# Mutating a minibinder against a Bacteroides integrase domain

The surface this binder covers is built from several helices and their neighboring loops, with aromatic and aliphatic side chains lying among polar and charged ones. It belongs to a phage integrase SAM-like domain-containing protein from Bacteroides.

Target sequence: MKQKLLLEMLSSTILELRANGQWGTAHVYRSARNSFSAFNDDKDIPFCKLNPNLLKRFEIYLRQRRCSWNTVSTYMKVLRAVYNRAVDNGYALYIPRLFRHVHTSVCADQRRSLDASDIGNFYR

The starting binder has 65 residues and three helices: DDDDEDIRRALARDFRQLRRLARAARRGEGSRATVRRQLSPVAQFILDDDDHLRRLFRDVLRELA

Predicted starting complex, target first:
Amino acid sequence: MKQKLLLEMLSSTILELRANGQWGTAHVYRSARNSFSAFNDDKDIPFCKLNPNLLKRFEIYLRQRRCSWNTVSTYMKVLRAVYNRAVDNGYALYIPRLFRHVHTSVCADQRRSLDASDIGNFYR
Amino acid sequence: DDDDEDIRRALARDFRQLRRLARAARRGEGSRATVRRQLSPVAQFILDDDDHLRRLFRDVLRELA
């Protein structure tokens, strides 16, 4: 079997974040992992089973549990980061528009105290 | 909700640690490249919705300048 499993990859990423001293970020990843596990009856899935419909059902599940849109968006960003890493490492195939129907941002169009130049400079 | 506050506290912890590391790197006591590498995973979560986290992020960037 050459496909990595989603919760397995989340768990290894959490260990790496903790090893790097990023305990807060690791905590966020663990919260997302635990929520997805609960949604999926504590069963892992291979990355090839990720699809837009599954992610939408996960979003609906989170809203039904009264998670804020910030929480939903954060968890979707965690899943996207792990998925992108899996694609980059050859563990998963690219799936176009995988997150197209779920929230990965809350207030993307409002200006904040940070401006685009601050963000752009960081990502250079 | 409780999850939202928990997330915000967790991210703030990491931003404050990165601010400390950035200040140390500015004094020659560490690597700016390491701080930049560690900043990206946490920054993705706060850019849209939290004034406190945005201030902490800006502080880290200022120290890395």
């Amino acid at each position: 079997m050459k496909q990595k499993l989603l919760l397995e990859m989340l768990s290894s990423t959490i260990l790496e974040l903790r090893a790097n001293g990023q305990w807060g970020t690791a905590h966020v990843y663990r919260s997302a992992r635990n929520s997805f596990s609960a949604f999926n009856d504590d069963k892992d899935i291979p990355f090839c089973k990720l699809n837009p419909n599954l992610l939408k059902r996960f979003e609906i599940y989170l809203r039904q549990r009264r998670c804020s849109w910030n929480t939903v968006s954060t968890y979707m960003k965690v899943l996207r980061a792990v998925y992108n890493r899996a694609v980059d490492n050859g563990y998963a195939l690219y799936i176009p528009r995988l997150f197209r129907h779920v929230h990965t941002s809350v207030c993307a169009d409002q200006r904040r105290s940070l401006d685009a130049s601050d963000i752009g400079n960081f990502y250079r | 909700d409780d999850d939202d506050e928990d997330i915000r506290r967790a991210l703030a912890r990491d931003f404050r640690q990165l601010r400390r590391l950035a200040r140390a790197a500015r004094r020659g006591e560490g690597s700016r490249a390491t701080v930049r590498r560690q900043l990206s995973p946490v920054a993705q979560f706060i850019l849209d919705d939290d004034d406190h986290l945005r201030r902490l992020f800006r502080d880290v960037l200022r120290e890395l300048a």

Every structure and binding outcome described here is a computed prediction, with no measurement behind it. Each variant is made from the best design so far, called the current lead, and is compared with it.

## L47N

Binder L47 sits in the loop after helix 2 and only grazes target I119. What happens when it becomes asparagine?

Predicted binding is stronger, and this variant becomes the current lead. N47 hydrogen-bonds to target N70 and rests against target V106, while binder helix 1 gains contacts with target T71 and Y75. The amide probably helps by finding a polar partner, which leucine's side chain cannot do.

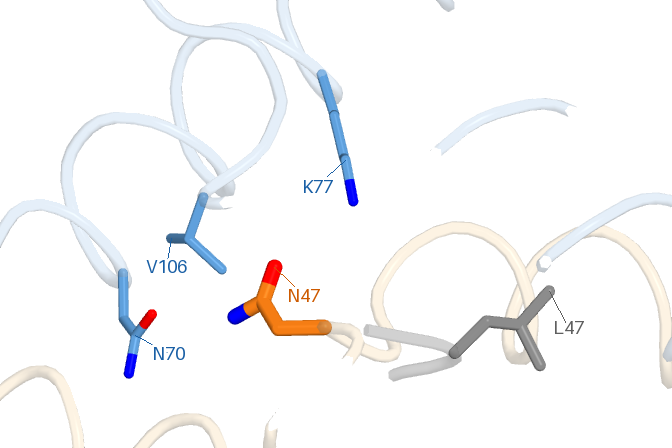
L47N near target N70, K77 and V106, with the old side chain in gray, the new one in orange and target residues in blue. Throughout, dashed lines are the polar contacts of just the one model drawn; the text counts only contacts that most of the models share.

## F57T

In the current lead, F57 on binder helix 3 has no lasting contact with the target. How does threonine fare there?

It is predicted to impair binding severely, so F57 stays. T57 also lacks a steady partner, and distant helix 1 loses contacts with target H27, T71 and Y75. Local contacts do not explain the loss, though a small, β-branched residue may support helix 3 poorly.

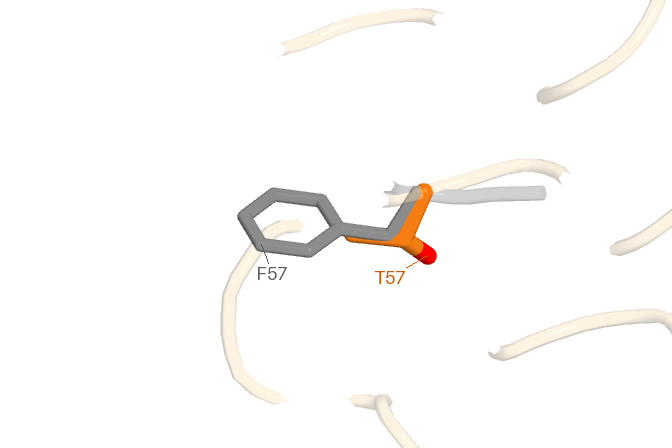
F57T, with no target residue near enough to be drawn.

## R8W + Q44Y + F45S

R8 on binder helix 1 brushes target N70. On helix 2, the Q44 backbone hydrogen-bonds to target K77, and F45 nestles among target Y29, T74, K77 and V78. What if they become tryptophan, tyrosine and serine?

Predicted binding is much weaker, and the variant is dropped. The binder shifts: W8 finds no steady partner, Y44 lies against target A81, and S45 scarcely reaches target Y29. Emptying the pocket that held F45 is a plausible cause, but the three effects cannot be separated here.

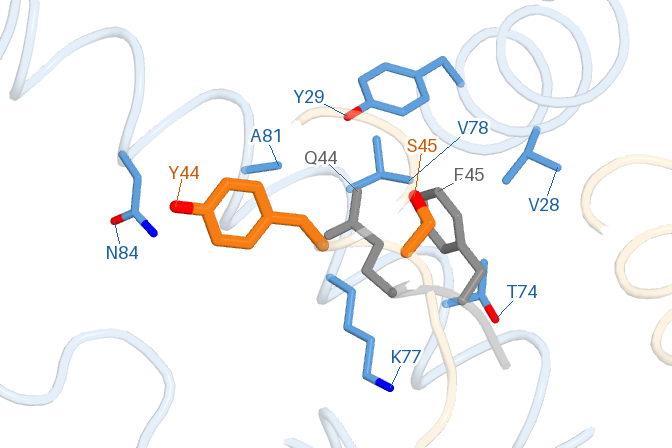
F45S and Q44Y among target residues including Y29, K77, V78 and A81.

## D6G

D6 on binder helix 1 leans on target H27 and hydrogen-bonds to it. What does glycine do in its place?

The mutation is expected to hurt and is not kept. G6 makes no steady target contact. Losing the H27 bond is the likely reason, and glycine's flexibility may also loosen the helix.

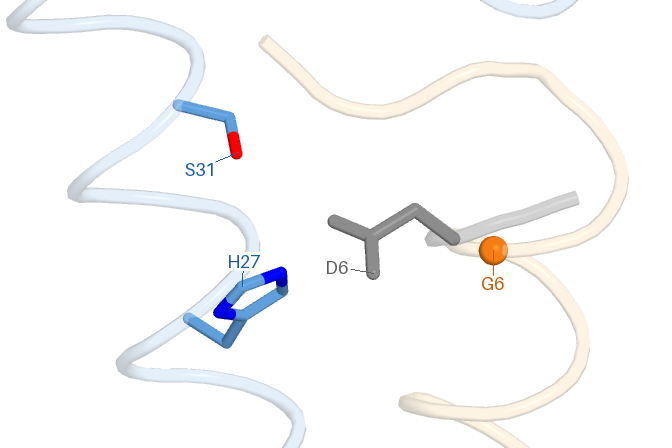
D6G beside target H27 and S31.

## D1Y

The binder's first residue, D1, touches target C67 and hydrogen-bonds to target S68 and T71. How does tyrosine compare?

It is predicted to destabilize the complex, so D1 remains. Y1 merely skims target R66, and the backbone of binder D4 loses its bond to target T71. The bulky ring seems a poor match for this small polar site.

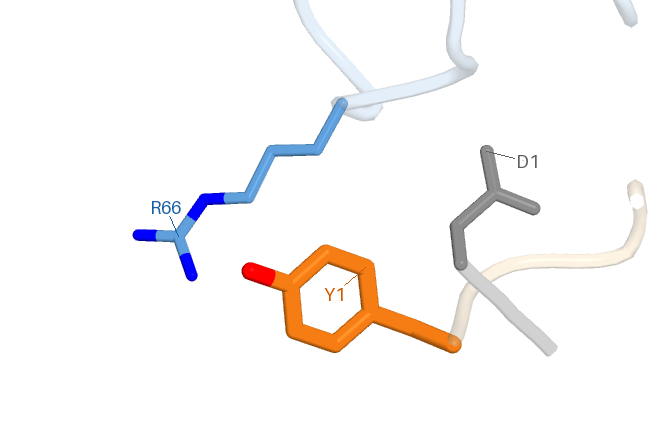
D1Y next to target R66.

## Q17R + S40R + D48P

Binder Q17 on helix 1 and S40 on helix 2 have no steady target partners, and loop residue D48 just reaches target C107. What comes of two arginines and a proline?

Together they are predicted to improve binding, and all three enter the current lead. R17 hydrogen-bonds to the backbone of target N20 and G21. R40 lies against target F122 and Y123, bonding to the latter through its backbone, and P48 meets target V106, R111 and L114. The broader interface probably accounts for the gain, though no single mutation can be credited.

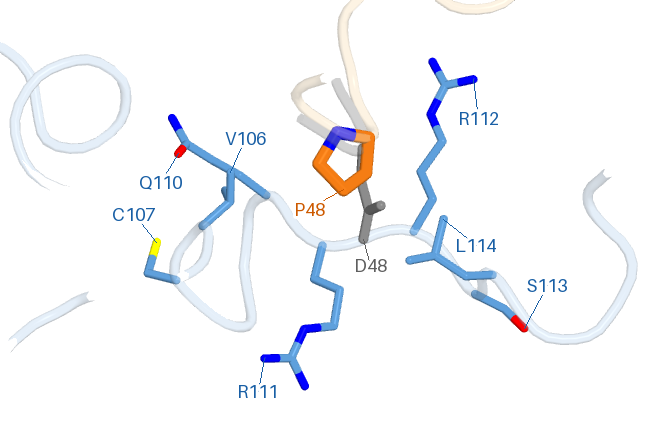
D48P with nearby target residues including V106, R111 and L114.

## P48D

Binder P48 now rests on target V106, R111 and L114. Does returning this loop position to aspartate matter?

Predicted binding is about the same, and the lead keeps proline. D48 settles against target C107 instead. The proline therefore appears unnecessary for the preceding gain, at least with both arginines present.

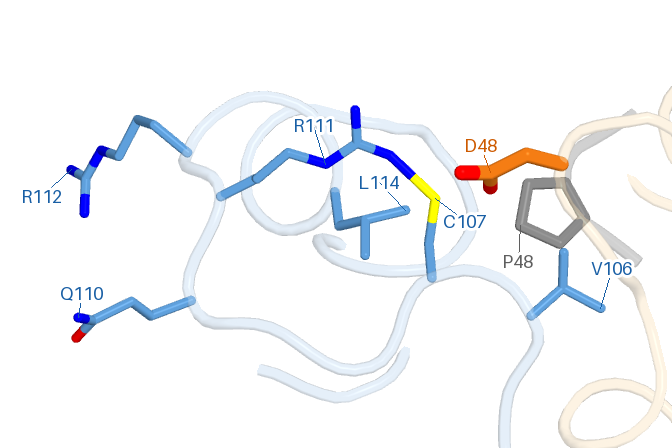
P48D alongside target residues including V106, C107, R111 and L114.

## R40L

R40 on binder helix 2 contacts target F122 and Y123, with a backbone hydrogen bond to Y123. What is the effect of leucine?

The modelled complex is about as stable as before, and R40 is retained. L40 still presses against target Y123, suggesting that nonpolar contact serves here and a positive charge is not required.

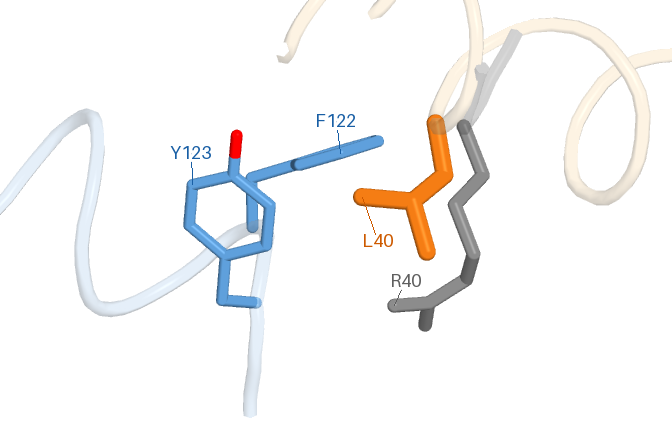
R40L beside target F122 and Y123.

## F45N

F45 on binder helix 2 occupies the pocket formed by target Y29, T74, K77 and V78. What if it alone changes, to asparagine?

This is expected to hurt badly, and the variant is discarded. N45 makes only glancing contacts around the pocket. A short, polar amide probably cannot replace the hydrophobic surface that the ring buries, which also fits the earlier variant containing F45S.

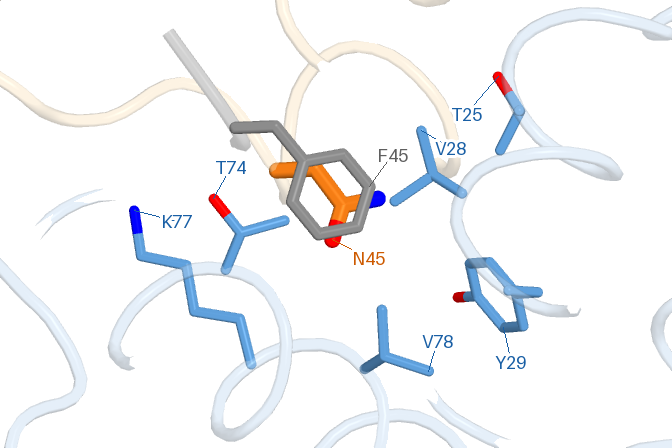
F45N surrounded by target T25, V28, Y29, T74, K77 and V78.

## D1S

At the binder's N-terminus, D1 still contacts target C67, S68 and T71. How does serine behave there?

Predicted binding hardly moves, so D1 stays. S1 has little contact with the target, but binder D4 forms new hydrogen bonds to target S68 and T71. A small residue may let this neighbor take over, a substitution of roles not seen with tyrosine.

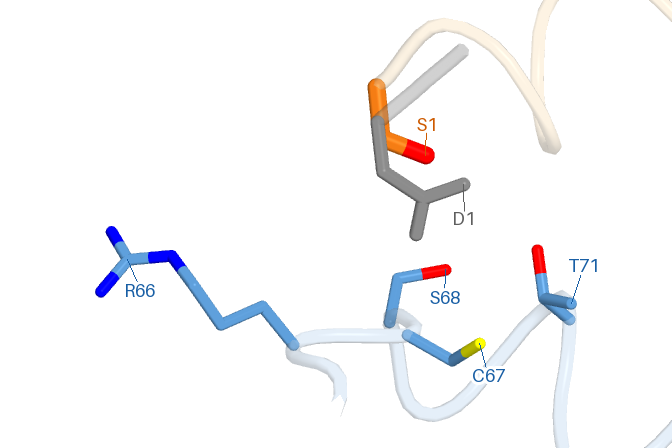
D1S near target R66, C67, S68 and T71.

## D3V

D3, early in binder helix 1, hydrogen-bonds to target Y75. What follows from swapping it for valine?

No clear change in binding is predicted, and the lead stands. V3 gives up the bond and touches target T71, while binder I7 loses contact with target T71 and Y75. The bond appears dispensable, perhaps because water can readily replace it.

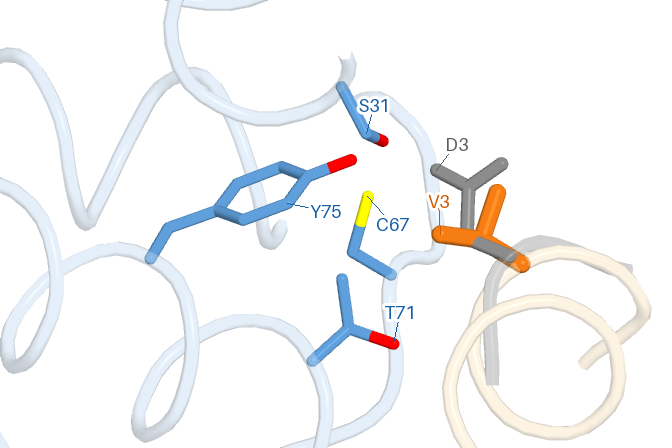
D3V with target S31, C67, T71 and Y75.

## R17S + V42T + F57R

Binder R17 bonds to the backbone of target N20 and G21, V42 on helix 2 grazes target T25, and F57 now lies against target D118, I119 and F122. What do serine, threonine and arginine make of these positions?

The combination leaves predicted binding roughly level and is not adopted. S17 loses its partners, T42 hydrogen-bonds to target Q22 and T25, and R57 stays against target F122. Binder D1 also releases target S68. Gains may offset losses, and arginine's long, helix-friendly side chain may suit position 57 better than threonine does.

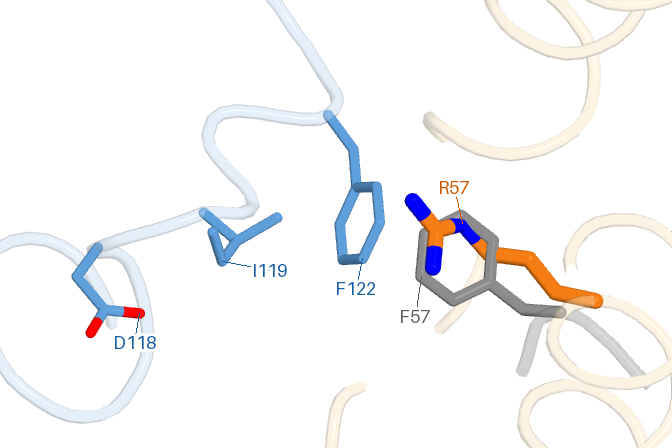
F57R facing target D118, I119 and F122.

## R13M

R13 on binder helix 1 lies against target W23. Does methionine make a difference?

Expected binding is essentially unchanged, and R13 remains. M13 touches the same tryptophan, so this contact probably depends more on a long side chain than on charge.

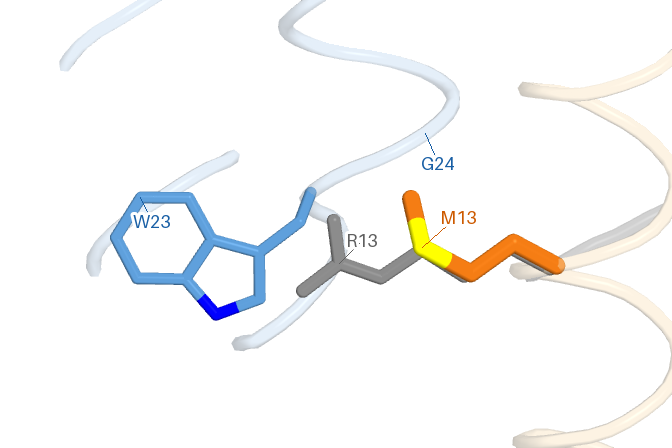
R13M next to target W23 and G24.

## Q38S + D49Y + R58N

Q38 on binder helix 2 contacts target Q22, loop residue D49 brushes target Q110, and R58 on helix 3 forms a salt bridge with target D118. What happens with serine, tyrosine and asparagine?

The set is predicted to impair binding and is left behind. S38 bonds to target Q22 through its backbone, Y49 meets target C107, and N58 has no steady partner. Binder F57 also loses target I119. The broken salt bridge is a reasonable suspect, although no variant tests it alone.

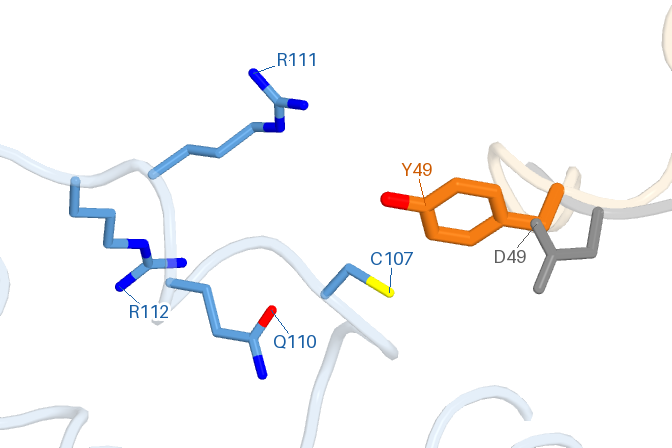
D49Y near target C107, Q110, R111 and R112.

## F45L

The ring of binder F45 sits among target Y29, T74, K77 and V78. How does leucine do in this pocket?

It is predicted to stabilize the complex, and the variant becomes the current lead. L45 keeps target Y29, K77 and V78 and trades T74 for V28. Binder I7 also reaches target V28, and binder D4 bonds to target N70. Unlike serine or asparagine, leucine keeps the site hydrophobic, and its branched shape may fit better than a flat ring.

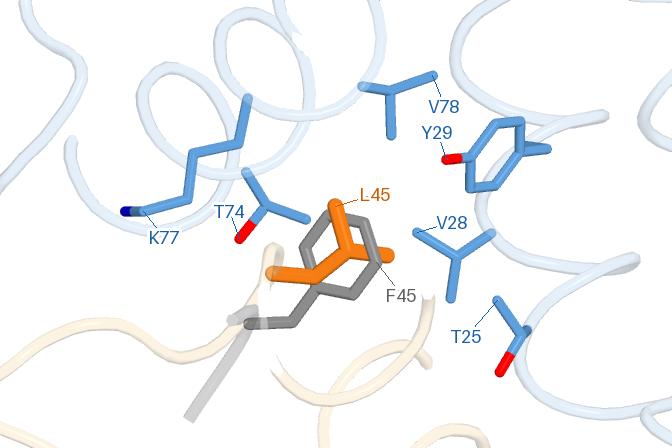
F45L amid target T25, V28, Y29, T74, K77 and V78.

## R54K

R54 on binder helix 3 rests against target L114 and I119. What changes with lysine?

Predicted binding holds steady, and arginine is kept. K54 retains the contact with target I119 but not L114. Another long, positive side chain apparently does much the same job.

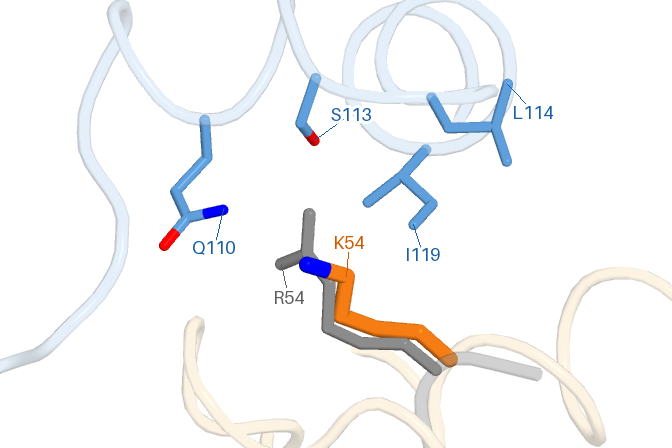
R54K with target Q110, S113, L114 and I119.

## L39M

L39 on binder helix 2 touches target F122. How does methionine perform there?

It is expected neither to help nor to hurt, so L39 stays. M39 meets the same ring, suggesting that either hydrophobic shape is acceptable.

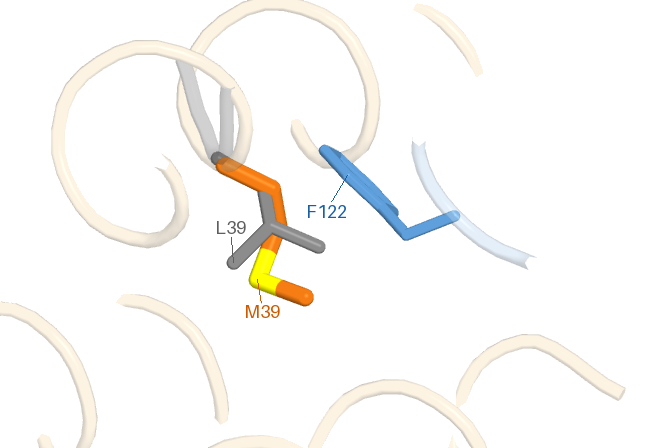
L39M beside target F122.

## Q44G

Q44 on binder helix 2 now lies against target Y123 and bonds to it through its backbone. What if glycine removes the side chain?

The complex is predicted to be about equally stable, and the lead is unchanged. G44 only skims target K77 and Y123, but binder R17 gains a hydrogen bond to target G21, and the backbone of binder I46 gains one to target K77. These may compensate for the loss.

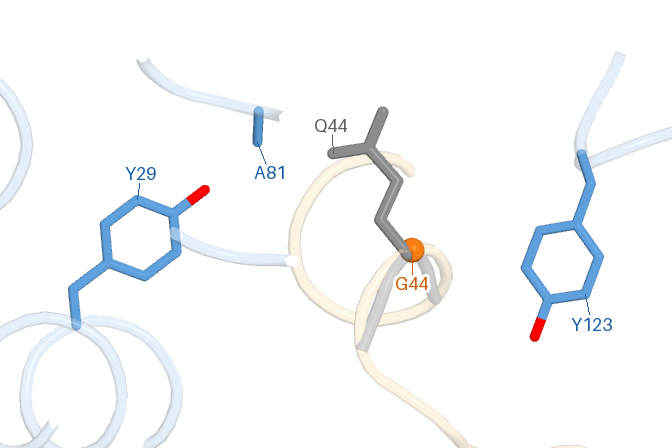
Q44G near target Y29, A81 and Y123.

## The resulting design

The best design overall carries Q17R + S40R + F45L + L47N + D48P, and its predicted binding is far stronger than that of the starting binder. Its interface is modelled with confidence.

Final sequence: DDDDEDIRRALARDFRRLRRLARAARRGEGSRATVRRQLRPVAQLINPDDDHLRRLFRDVLRELA

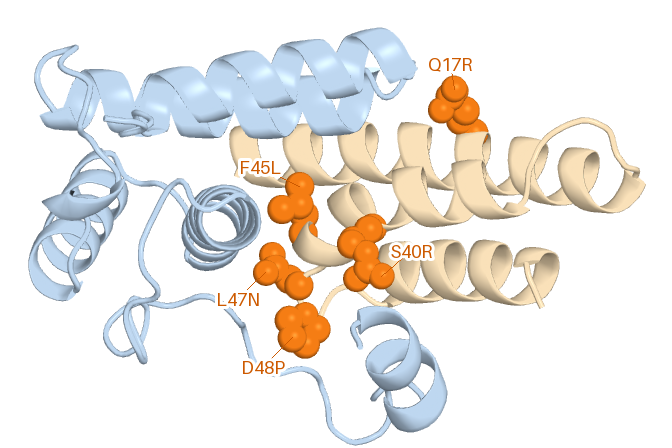
The final complex, with the target in pale blue, the binder in pale orange and the side chains that differ from the start as orange spheres.

## What this target wants from a binder

The predictions favor a substantial hydrophobic side chain at binder position 45, facing target V28, Y29, K77 and V78. Leucine does best among those tried, followed by phenylalanine. At nearby position 47 they favor asparagine over leucine, and in the final model it hydrogen-bonds to target N70, S73, T74 and K77.

A second nonpolar patch, target L114, I119, F122 and Y123, is covered by binder residues including L39, R40, R54, F57 and L61. Hydrophobic or long side chains appear to suit it, with some freedom of choice at positions 39, 40 and 54.

Binder helix 1 combines packing with hydrogen bonds. I7 and L11 cover target V28, and D14 bonds to target G24 and T25, although these three are untested by mutation. Aspartate is favored over glycine at position 6, opposite target H27. Binder R17, R40 and P48 are favored as a group, with none shown to be essential.

The predictions argue against small polar residues at binder position 45, threonine at 57, glycine at 6 and tyrosine at 1. More tentatively, they favor preserving the salt bridge between binder R58 and target D118.